User: A phenylalanine flanked by acidic residues sits on a helix of my target, a HicB-like antitoxin domain protein from the Terrabacteria group. What suits an antibody Fv at this site?

Target: MKYAVVYERTPNNYCAYAPDLPGCISTGKTWDDVREMIQEAITFHLEDMAENGEPVLLPRMSVGDAMAYHVESLSQAGEDIPDLETTFGTVEVEVATATSTAAPA

Starting Fv: VH: EVQLVESGGGLVQPGGSLRLSCAASGFTFRRYAIHWVRQAPGKGLEWVASINGYDGSTSYADSVKGRFTISADTSKNTAYLQMNSLRAEDTAVYYCAREAPPVGSGSSTGSGMAYWGQGTLVTVSS VL: DIQMTQSPSSLSASVGDRVTITCRASQSVSLFLAWYQQKPGKAPKLLIYSANTLQSGVPSRFSGSRSGTDFTLTISSLQPEDFATYYCQQGLYGYTFGQGTKVEIK

This is the structural model for those sequences.
């Protein structure tokens, strides 16, 4: 499964969020760190849903949809403080992570 | 059920020390961040410190840096706040709270604190 | 240092009213914003996290939204149990709470 991810460079760190997974966010000290952190965060988010008996939220947004989502959240007045740099991508999570990490028992 | 129980509050003189404990249960401790948040009488909420249960990384409010230390003992599912060089302005109810979503490895911050303890009162007075 | 400015500081409203509380960050906090409800003598209760995600068990009359650095908590139809103080909180650069908004029932 491929989830769209929004990455932002902030003055002090890097952050990322997955629009299809509410509450799935991460930060990191470098671009490489935040890419690793958001992948782990997505995996843990899906595992937590499964452990609580909740349906796994499937990816619905393309990268283009995530870009539109992010731009809409920044719909500006002259007083908004925009981020310096934003990047968009995907994170692939194996179906086995969502289904096979449960112990047989 | 998720539970957080603070202890160790009390009356202390300025310049003194206290150690607060936050006993946690009902969740996988190493998957979450634990926070200390304080509230002075009649005032708003103030974040104090955080620890990532997964990798032990810590962060602090500027007002407590160098005086307070957050730590955790994962074998006891307990977070601690060591408070040194206490001042009158440190008088508050101290809450421990758990981050809403799980955290991964590395330094990360969250967007909210889903579970809170009852608070423990620290009074710094002559 | 990020400043979180809530408005209004207090408001009075009647049961059934739509209530809107705003919180402005002094710089971008992305989606790292939460809303809390606190009643006197009680610990805060999380309402909204990640700007617009409703916490489990919170009534659907509560919602959050973001427009740039402006965040809004909306109570679509105020109920008697919603009398409380509300706080926003950013979580991108350490944590900073707004100063609070007291909601009083008229």
């Amino acid at each position: 499964m491929k989830y769209a991810v929004v990455y932002e460079r902030t003055p002090n760190n890097y952050c990322a969020y997955a629009p299809d997974l509410p509450g799935c966010i991460s930060t990191g000290k470098t671009w490489d760190d935040v890419r690793e952190m958001i992948q782990e965060a997505i995996t843990f988010h899906l595992e937590d849903m499964a452990e609580n008996g909740e349906p796994v939220l499937l990816p619905r947004m393309s990268v283009g949809d995530a870009m539109a989502y992010h731009v809409e959240s920044l719909s500006q007045a002259g007083e908004d403080i925009p981020d310096l740099e934003t990047t968009f991508g995907t994170v692939e999570v194996e179906v086995a992570t969502a289904t096979s990490t449960a112990a047989p028992a | 059920e998720v539970q957080l129980v603070e202890s160790g509050g009390g009356l202390v003189q300025p310049g003194g020390s206290l150690r607060l404990s936050c006993a946690a249960s009902g969740f996988t401790f190493r998957r979450y961040a634990i926070h200390w948040v304080r509230q002075a009488p009649g005032k708003g909420l103030e974040w104090v410190a955080s620890i990532n249960g997964y990798d032990g990384s810590t962060s602090y409010a500027d007002s407590v840096k160098g005086r307070f230390t957050i730590s955790a003992d994962t074998s006891k599912n307990t977070a601690y706040l060591q408070m040194n060089s206490l001042r009158a302005e440190d008088t508050a109810v101290y809450y421990c709270a758990r981050e809403a979503p799980p955290v991964g490895s590395g330094s990360s911050t969250g967007s909210g604190m889903a579970y809170w303890g009852q608070g423990t009162l620290v009074t710094v007075s002559s | 240092d990020i400043q979180m400015t809530q408005s209004p500081s207090s408001l009075s409203a009647s049961v059934g009213d739509r209530v809107t509380i705003t919180c402005r960050a002094s710089q971008s906090v992305s989606l790292f914003l939460a809303w809390y409800q606190q009643k006197p003598g009680k610990a805060p209760k999380l309402l909204i996290y990640s700007a617009n995600t409703l916490q489990s068990g919170v009534p659907s009359r509560f919602s959050g939204s973001r427009s740039g650095t402006d965040f809004t908590l909306t109570i679509s139809s105020l109920q008697p149990e919603d009398f409380a103080t509300y706080y926003c909180q950013q979580g991108l650069y350490g944590y900073t709470f707004g100063q609070g908004t007291k909601v009083e029932i008229k």

Expert: Its heavy chain (HC) covers that phenylalanine, F44, and nearby E40, E47, D48 and E51, while its light chain (LC) lies across the target's strands. All structures, and all verdicts on binding, are computed rather than measured. Numbering is sequential along each chain, and residues without HC or LC belong to the target.

User: With the starting Fv as the baseline, what does HC G110D do in CDR-H3?

Expert: The glycine only grazes I25. Predicted affinity is lower with aspartate, and no reliable pose emerges. A charge may be unwelcome beside that hydrophobic side chain.

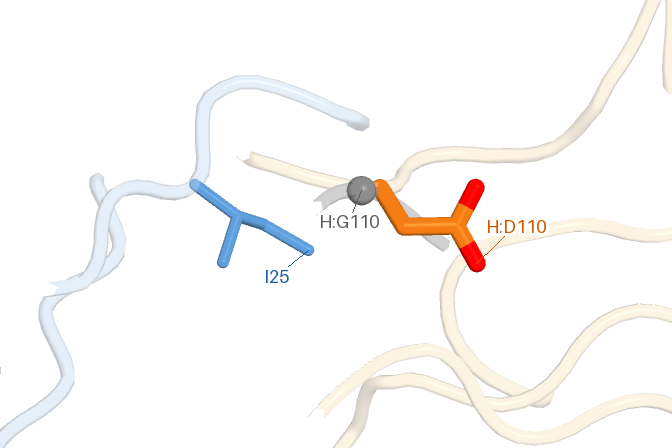
HC G110D near target I25, with old side chains gray, new ones orange and target residues blue. Dashes in these pictures mark polar contacts in a single prediction; the text counts only contacts that most of the models share.

User: What about HC P102V, HC G104S and LC Y93I together?

Expert: The proline rests on F44 and D48, the glycine brushes E40 and F44, and the CDR-L3 tyrosine covers T10 and N12. Predicted affinity is about the same, so the baseline stays. Valine skims F44, serine has no stable partner, and isoleucine keeps only N12. Hydrogen bonds to D48 and E40 also disappear, so the contacts don't explain the tie.

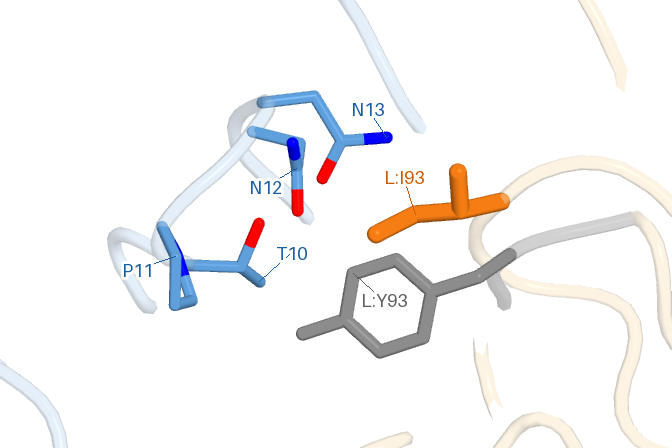
LC Y93I with target T10, P11, N12 and N13.

User: LC L31 in CDR-L1 lies against Y17. How does LC L31D fare?

Expert: Predicted affinity is much lower, with no dependable pose. Aspartate is probably a poor substitute for leucine's nonpolar surface against the aromatic ring.

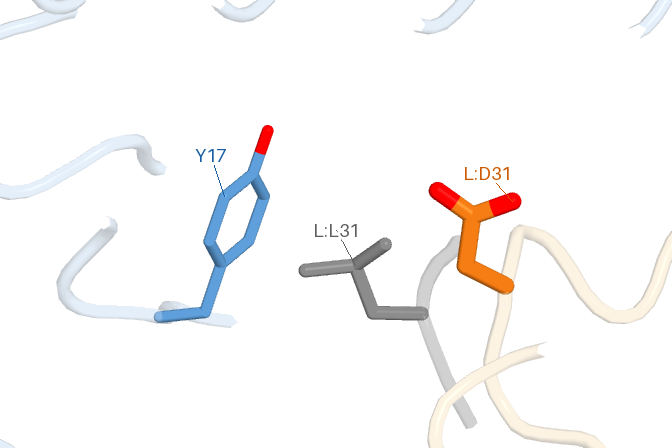
LC L31D beside target Y17.

User: And HC P101H, where the CDR-H3 proline hardly reaches G23?

Expert: This variant has much higher predicted affinity and becomes the baseline. Histidine settles against G23 and H45, apparently filling space that proline leaves empty. Elsewhere, HC R31 gains contact with F44, and LC Q27 hydrogen-bonds to N12.

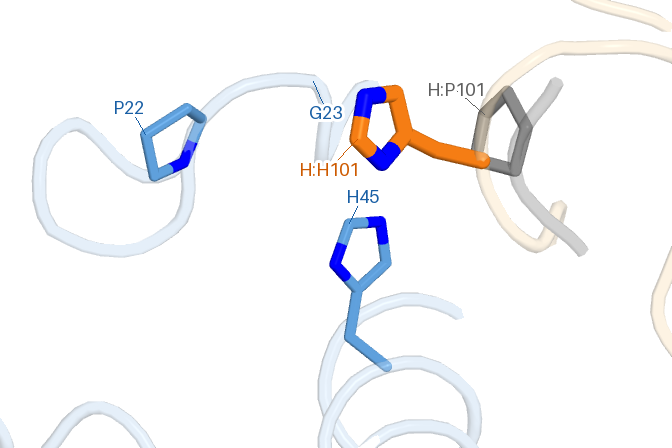
HC P101H with target P22, G23 and H45.

User: What happens with LC L92N in CDR-L3?

Expert: Leucine contacts T10 and C15, and its backbone hydrogen-bonds to N13. Predicted affinity is essentially unchanged, and the change is set aside. Asparagine gives up the packing but adds a second bond to N13, while LC R66 gains a salt bridge with E8. It looks like an even trade.

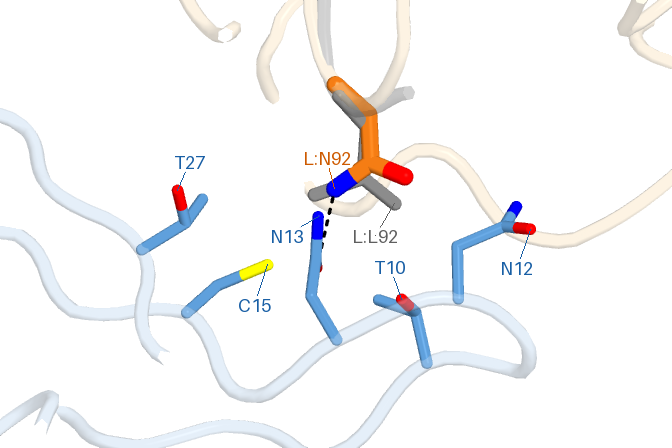
LC L92N among target T10, N13 and C15.

User: Suppose that leucine changes by LC L92F, along with HC G110D at the edge of I25?

Expert: Predicted affinity is far lower, and there is no trustworthy pose to inspect. The aspartate is unfavorable alone, so phenylalanine's share is unknown.

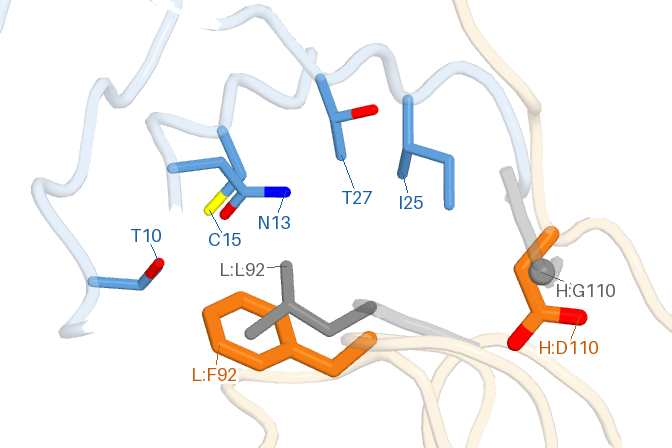
LC L92F and HC G110D with target T10, C15 and I25.

User: HC G104 now brushes E40, A41 and F44. What does HC G104T do?

Expert: It gives lower predicted affinity. Threonine packs against all three, but HC R31 loses F44. Added contact may come at a cost to the loop shape that glycine allows.

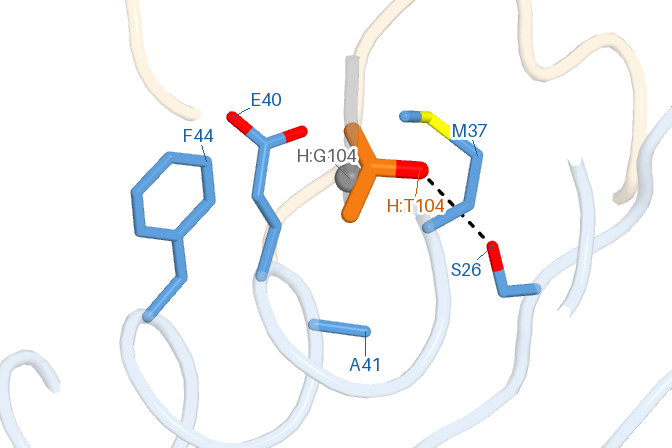
HC G104T facing target E40, A41 and F44.

User: What if HC G104T and LC L92N come with HC T109A?

Expert: HC T109, in CDR-H3, leans on S26 and T27, while the glycine skims the helix and the leucine meets T10, N13 and C15. Predicted affinity is higher, and all three changes enter the baseline. HC T104 contacts E40 and A41, HC A109 just reaches T27, and LC N92 bonds twice to N13, again with the salt bridge from LC R66 to E8. Since the other two changes don't help singly, alanine may give the loop room to settle, but its effect is not isolated.

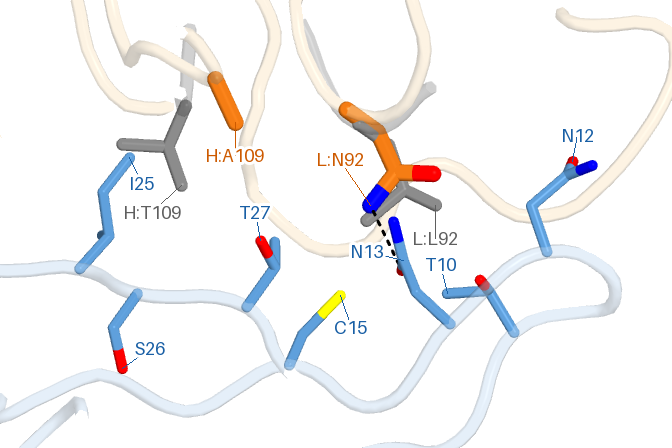
LC L92N and HC T109A with target N13, S26 and T27.

User: How about HC R31E with HC S111L?

Expert: The CDR-H1 arginine forms salt bridges with E47 and E51, and the CDR-H3 serine lightly touches G23 and I25. The pair leaves predicted affinity much lower. Leucine reaches I25, but glutamate finds no lasting partner, and neighboring contacts with F44, D48 and E51 vanish. Repulsion from the acidic helix is plausible, though both changes could contribute.

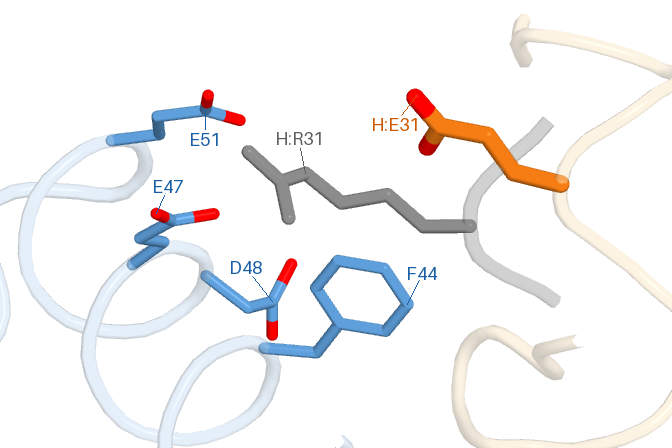
HC R31E opposite target E47, D48 and E51.

User: HC Y54 in CDR-H2 sits against F44. What comes of HC Y54P?

Expert: Lower predicted affinity. Proline makes no consistent contact, and HC S105 loses both hydrogen bonds to E40. HC T104 picks up F44, but seemingly cannot replace the aromatic ring.

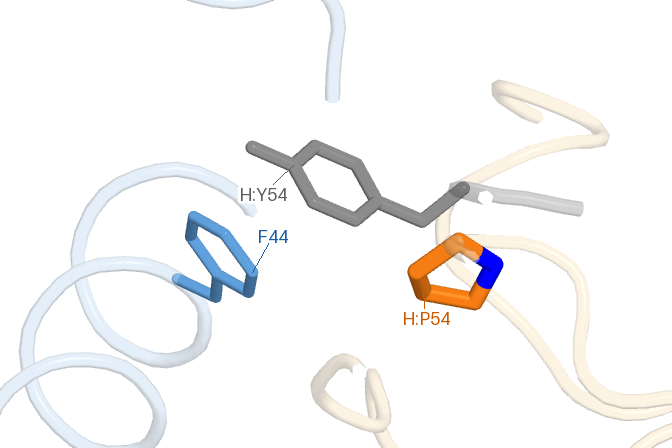
HC Y54P near target F44.

User: And LC V29I with LC Y93I?

Expert: The CDR-L1 valine has no regular target contact, and the tyrosine rests on N12. Predicted affinity is higher, so both changes join the baseline. LC I29 grazes T10 and LC I93 keeps N12, while LC N92 loses its backbone bond to N13. The contacts don't explain the gain, which might come from packing within the loops.

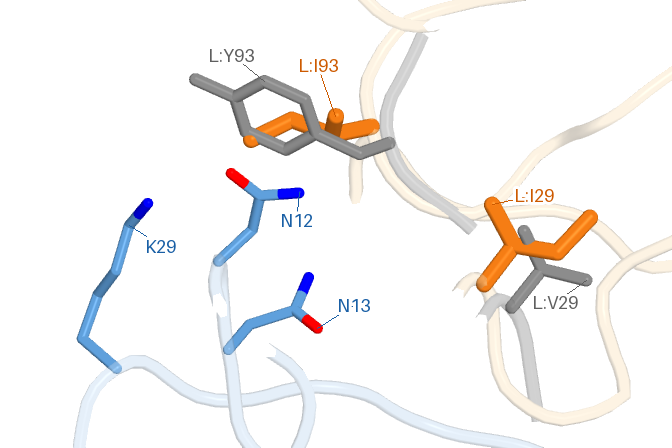
LC Y93I and LC V29I with target N12, N13 and K29.

User: What does HC T104R do, replacing the threonine on E40 and A41?

Expert: Predicted affinity is much lower. Arginine lies on F44 without pairing with E40, and CDR-H1 loses a salt bridge to E47 and a hydrogen bond to E51. The long side chain may shift the heavy chain on the helix.

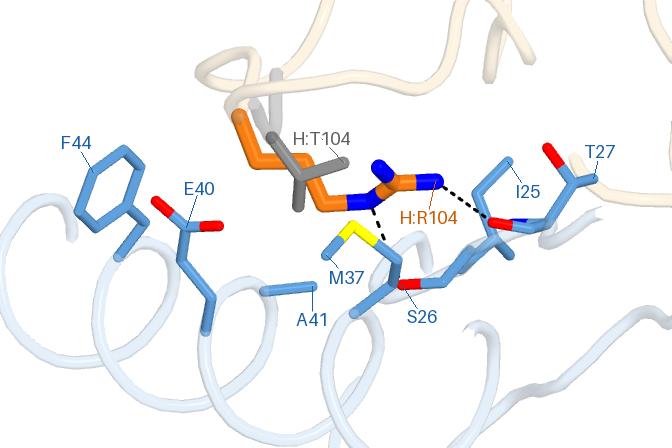
HC T104R with target E40, A41 and F44.

User: What about combining HC Y54A, HC V103T and LC S50N?

Expert: The tyrosine presses on F44, the valine brushes it, and the CDR-L2 serine skims G23 and I25. This variant's predicted affinity is far lower. Alanine loses F44, the other two keep their faint contacts, and HC S105 loses its backbone bond to E40. Removing the ring is a likely contributor, given HC Y54P, but is not separated here.

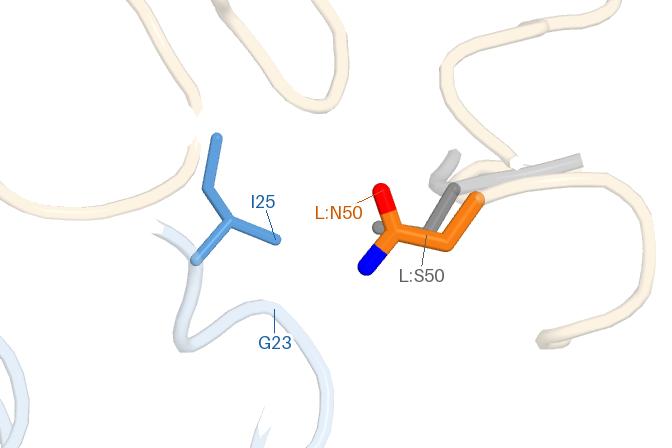
LC S50N beside target G23 and I25.

User: And HC T104K with HC S111F?

Expert: Threonine sits on E40 and A41, and serine is just within reach of G23 and I25. Predicted affinity comes out much lower. Lysine moves onto F44, phenylalanine meets I25, and HC R31 loses its bridge to E47. The resemblance to HC T104R suggests trouble with long, positive side chains there, though phenylalanine may also matter.

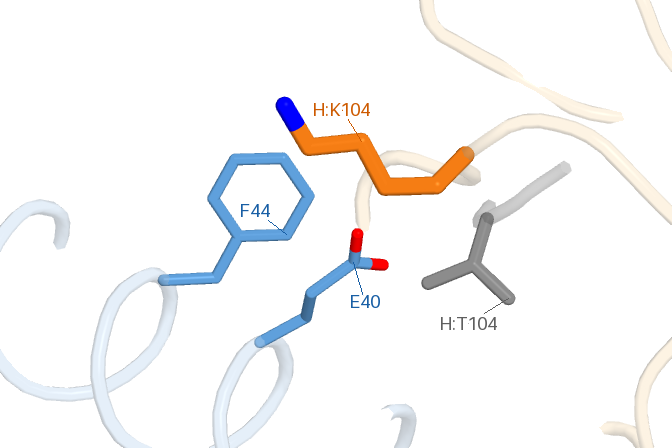
HC T104K near target E40 and F44, with the old binder laid onto the new pose.

User: HC S105 hydrogen-bonds to E40 through both backbone and side chain. How does HC S105N compare?

Expert: Its predicted affinity is lower. Only the backbone bond survives, suggesting that serine's short hydroxyl is better placed for the carboxylate.

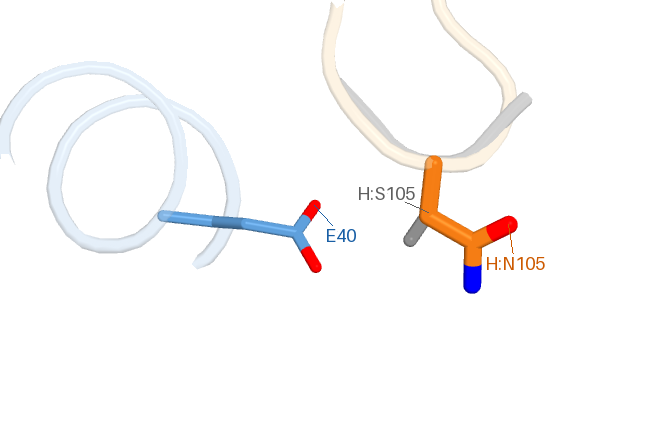
HC S105N beside target E40.

User: What happens with HC S111D and LC S30V?

Expert: The first serine grazes G23 and I25; the second, in CDR-L1, hydrogen-bonds to E8 and touches C15. Together the changes give lower predicted affinity. Aspartate lies against I25, and valine contacts E8, C15 and Y17 without the hydrogen bond. Either the charge on a nonpolar surface or the missing bond could be responsible.

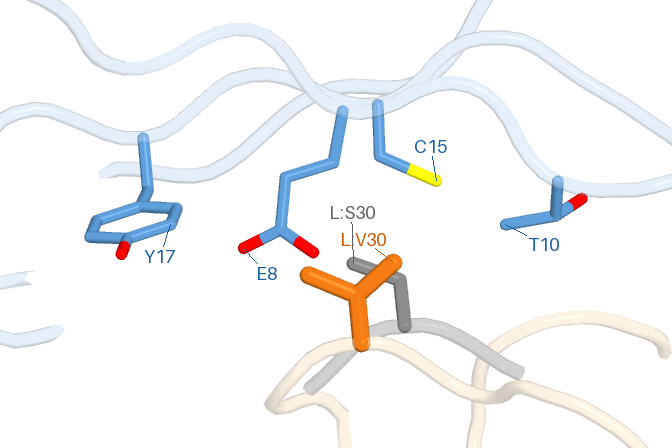
LC S30V with target E8, C15 and Y17.

User: And LC S30N alone, at that same contact with E8 and C15?

Expert: Predicted affinity is much lower. Asparagine keeps both contacts and adds Y17, so the local picture offers no explanation. HC R31 loses packing against E47 and D48, hinting that extra bulk shifts the whole Fv.

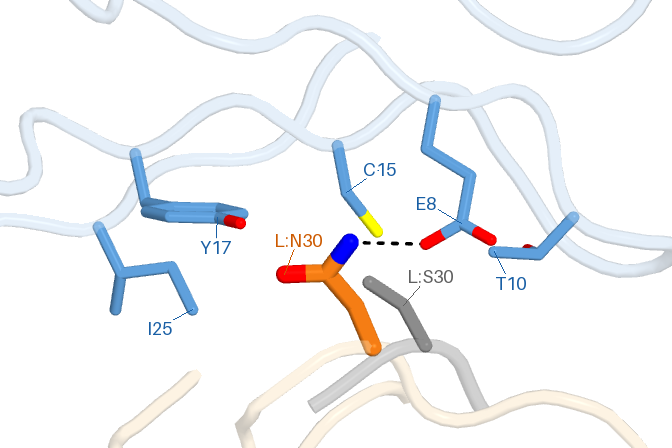
LC S30N among target E8, C15 and Y17.

User: HC G110 still grazes I25. What does HC G110D do on this baseline?

Expert: Predicted affinity is again lower. Aspartate scarcely touches I25 and gains no polar partner on the target, so it may shed water or restrict the loop for little return.

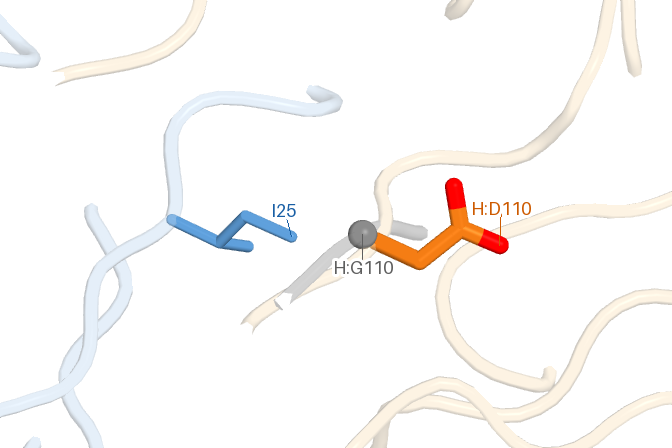
HC G110D next to target I25.

User: Which design comes out best overall?

Expert: The one carrying HC P101H, HC G104T, HC T109A, LC V29I, LC L92N and LC Y93I. Its predicted affinity is much higher than the starting Fv's, and its interface is modelled with confidence.

Its sequence: VH: EVQLVESGGGLVQPGGSLRLSCAASGFTFRRYAIHWVRQAPGKGLEWVASINGYDGSTSYADSVKGRFTISADTSKNTAYLQMNSLRAEDTAVYYCAREAHPVTSGSSAGSGMAYWGQGTLVTVSS VL: DIQMTQSPSSLSASVGDRVTITCRASQSISLFLAWYQQKPGKAPKLLIYSANTLQSGVPSRFSGSRSGTDFTLTISSLQPEDFATYYCQQGNIGYTFGQGTKVEIK

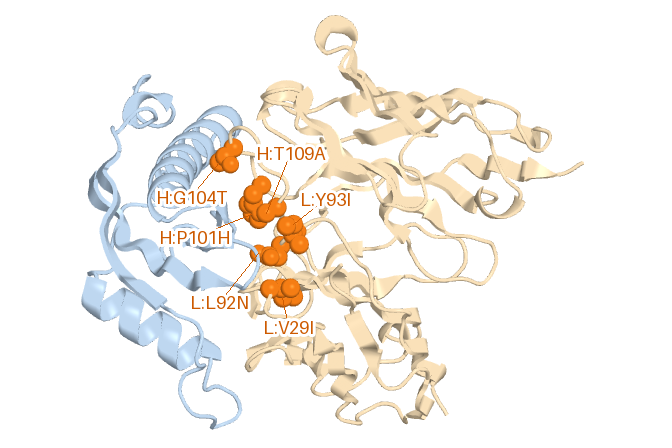
The whole complex, with the target pale blue, the binder pale orange and changed side chains as orange spheres.

User: So what does this target want from a binder?

Expert: Along the helix, the predictions favor an aromatic ring at HC 54 against F44, a positive residue at HC 31 for E47 and E51, and a small hydroxyl at HC 105 for E40. Histidine at HC 101, reaching G23 and H45, is the clearest single gain. Threonine at HC 104 is favored only in company with alanine at HC 109 and asparagine at LC 92.

Across the strands, they favor nonpolar packing from LC L31 on Y17, alongside LC F32 on C15, I25 and T27, with a small serine at LC 30 bonding to E8. Isoleucines at LC 29 and LC 93 help as a pair. They argue against aspartate at LC 31 or HC 110, larger residues at LC 30, and long positive side chains at HC 104, however inviting the acidic helix looks.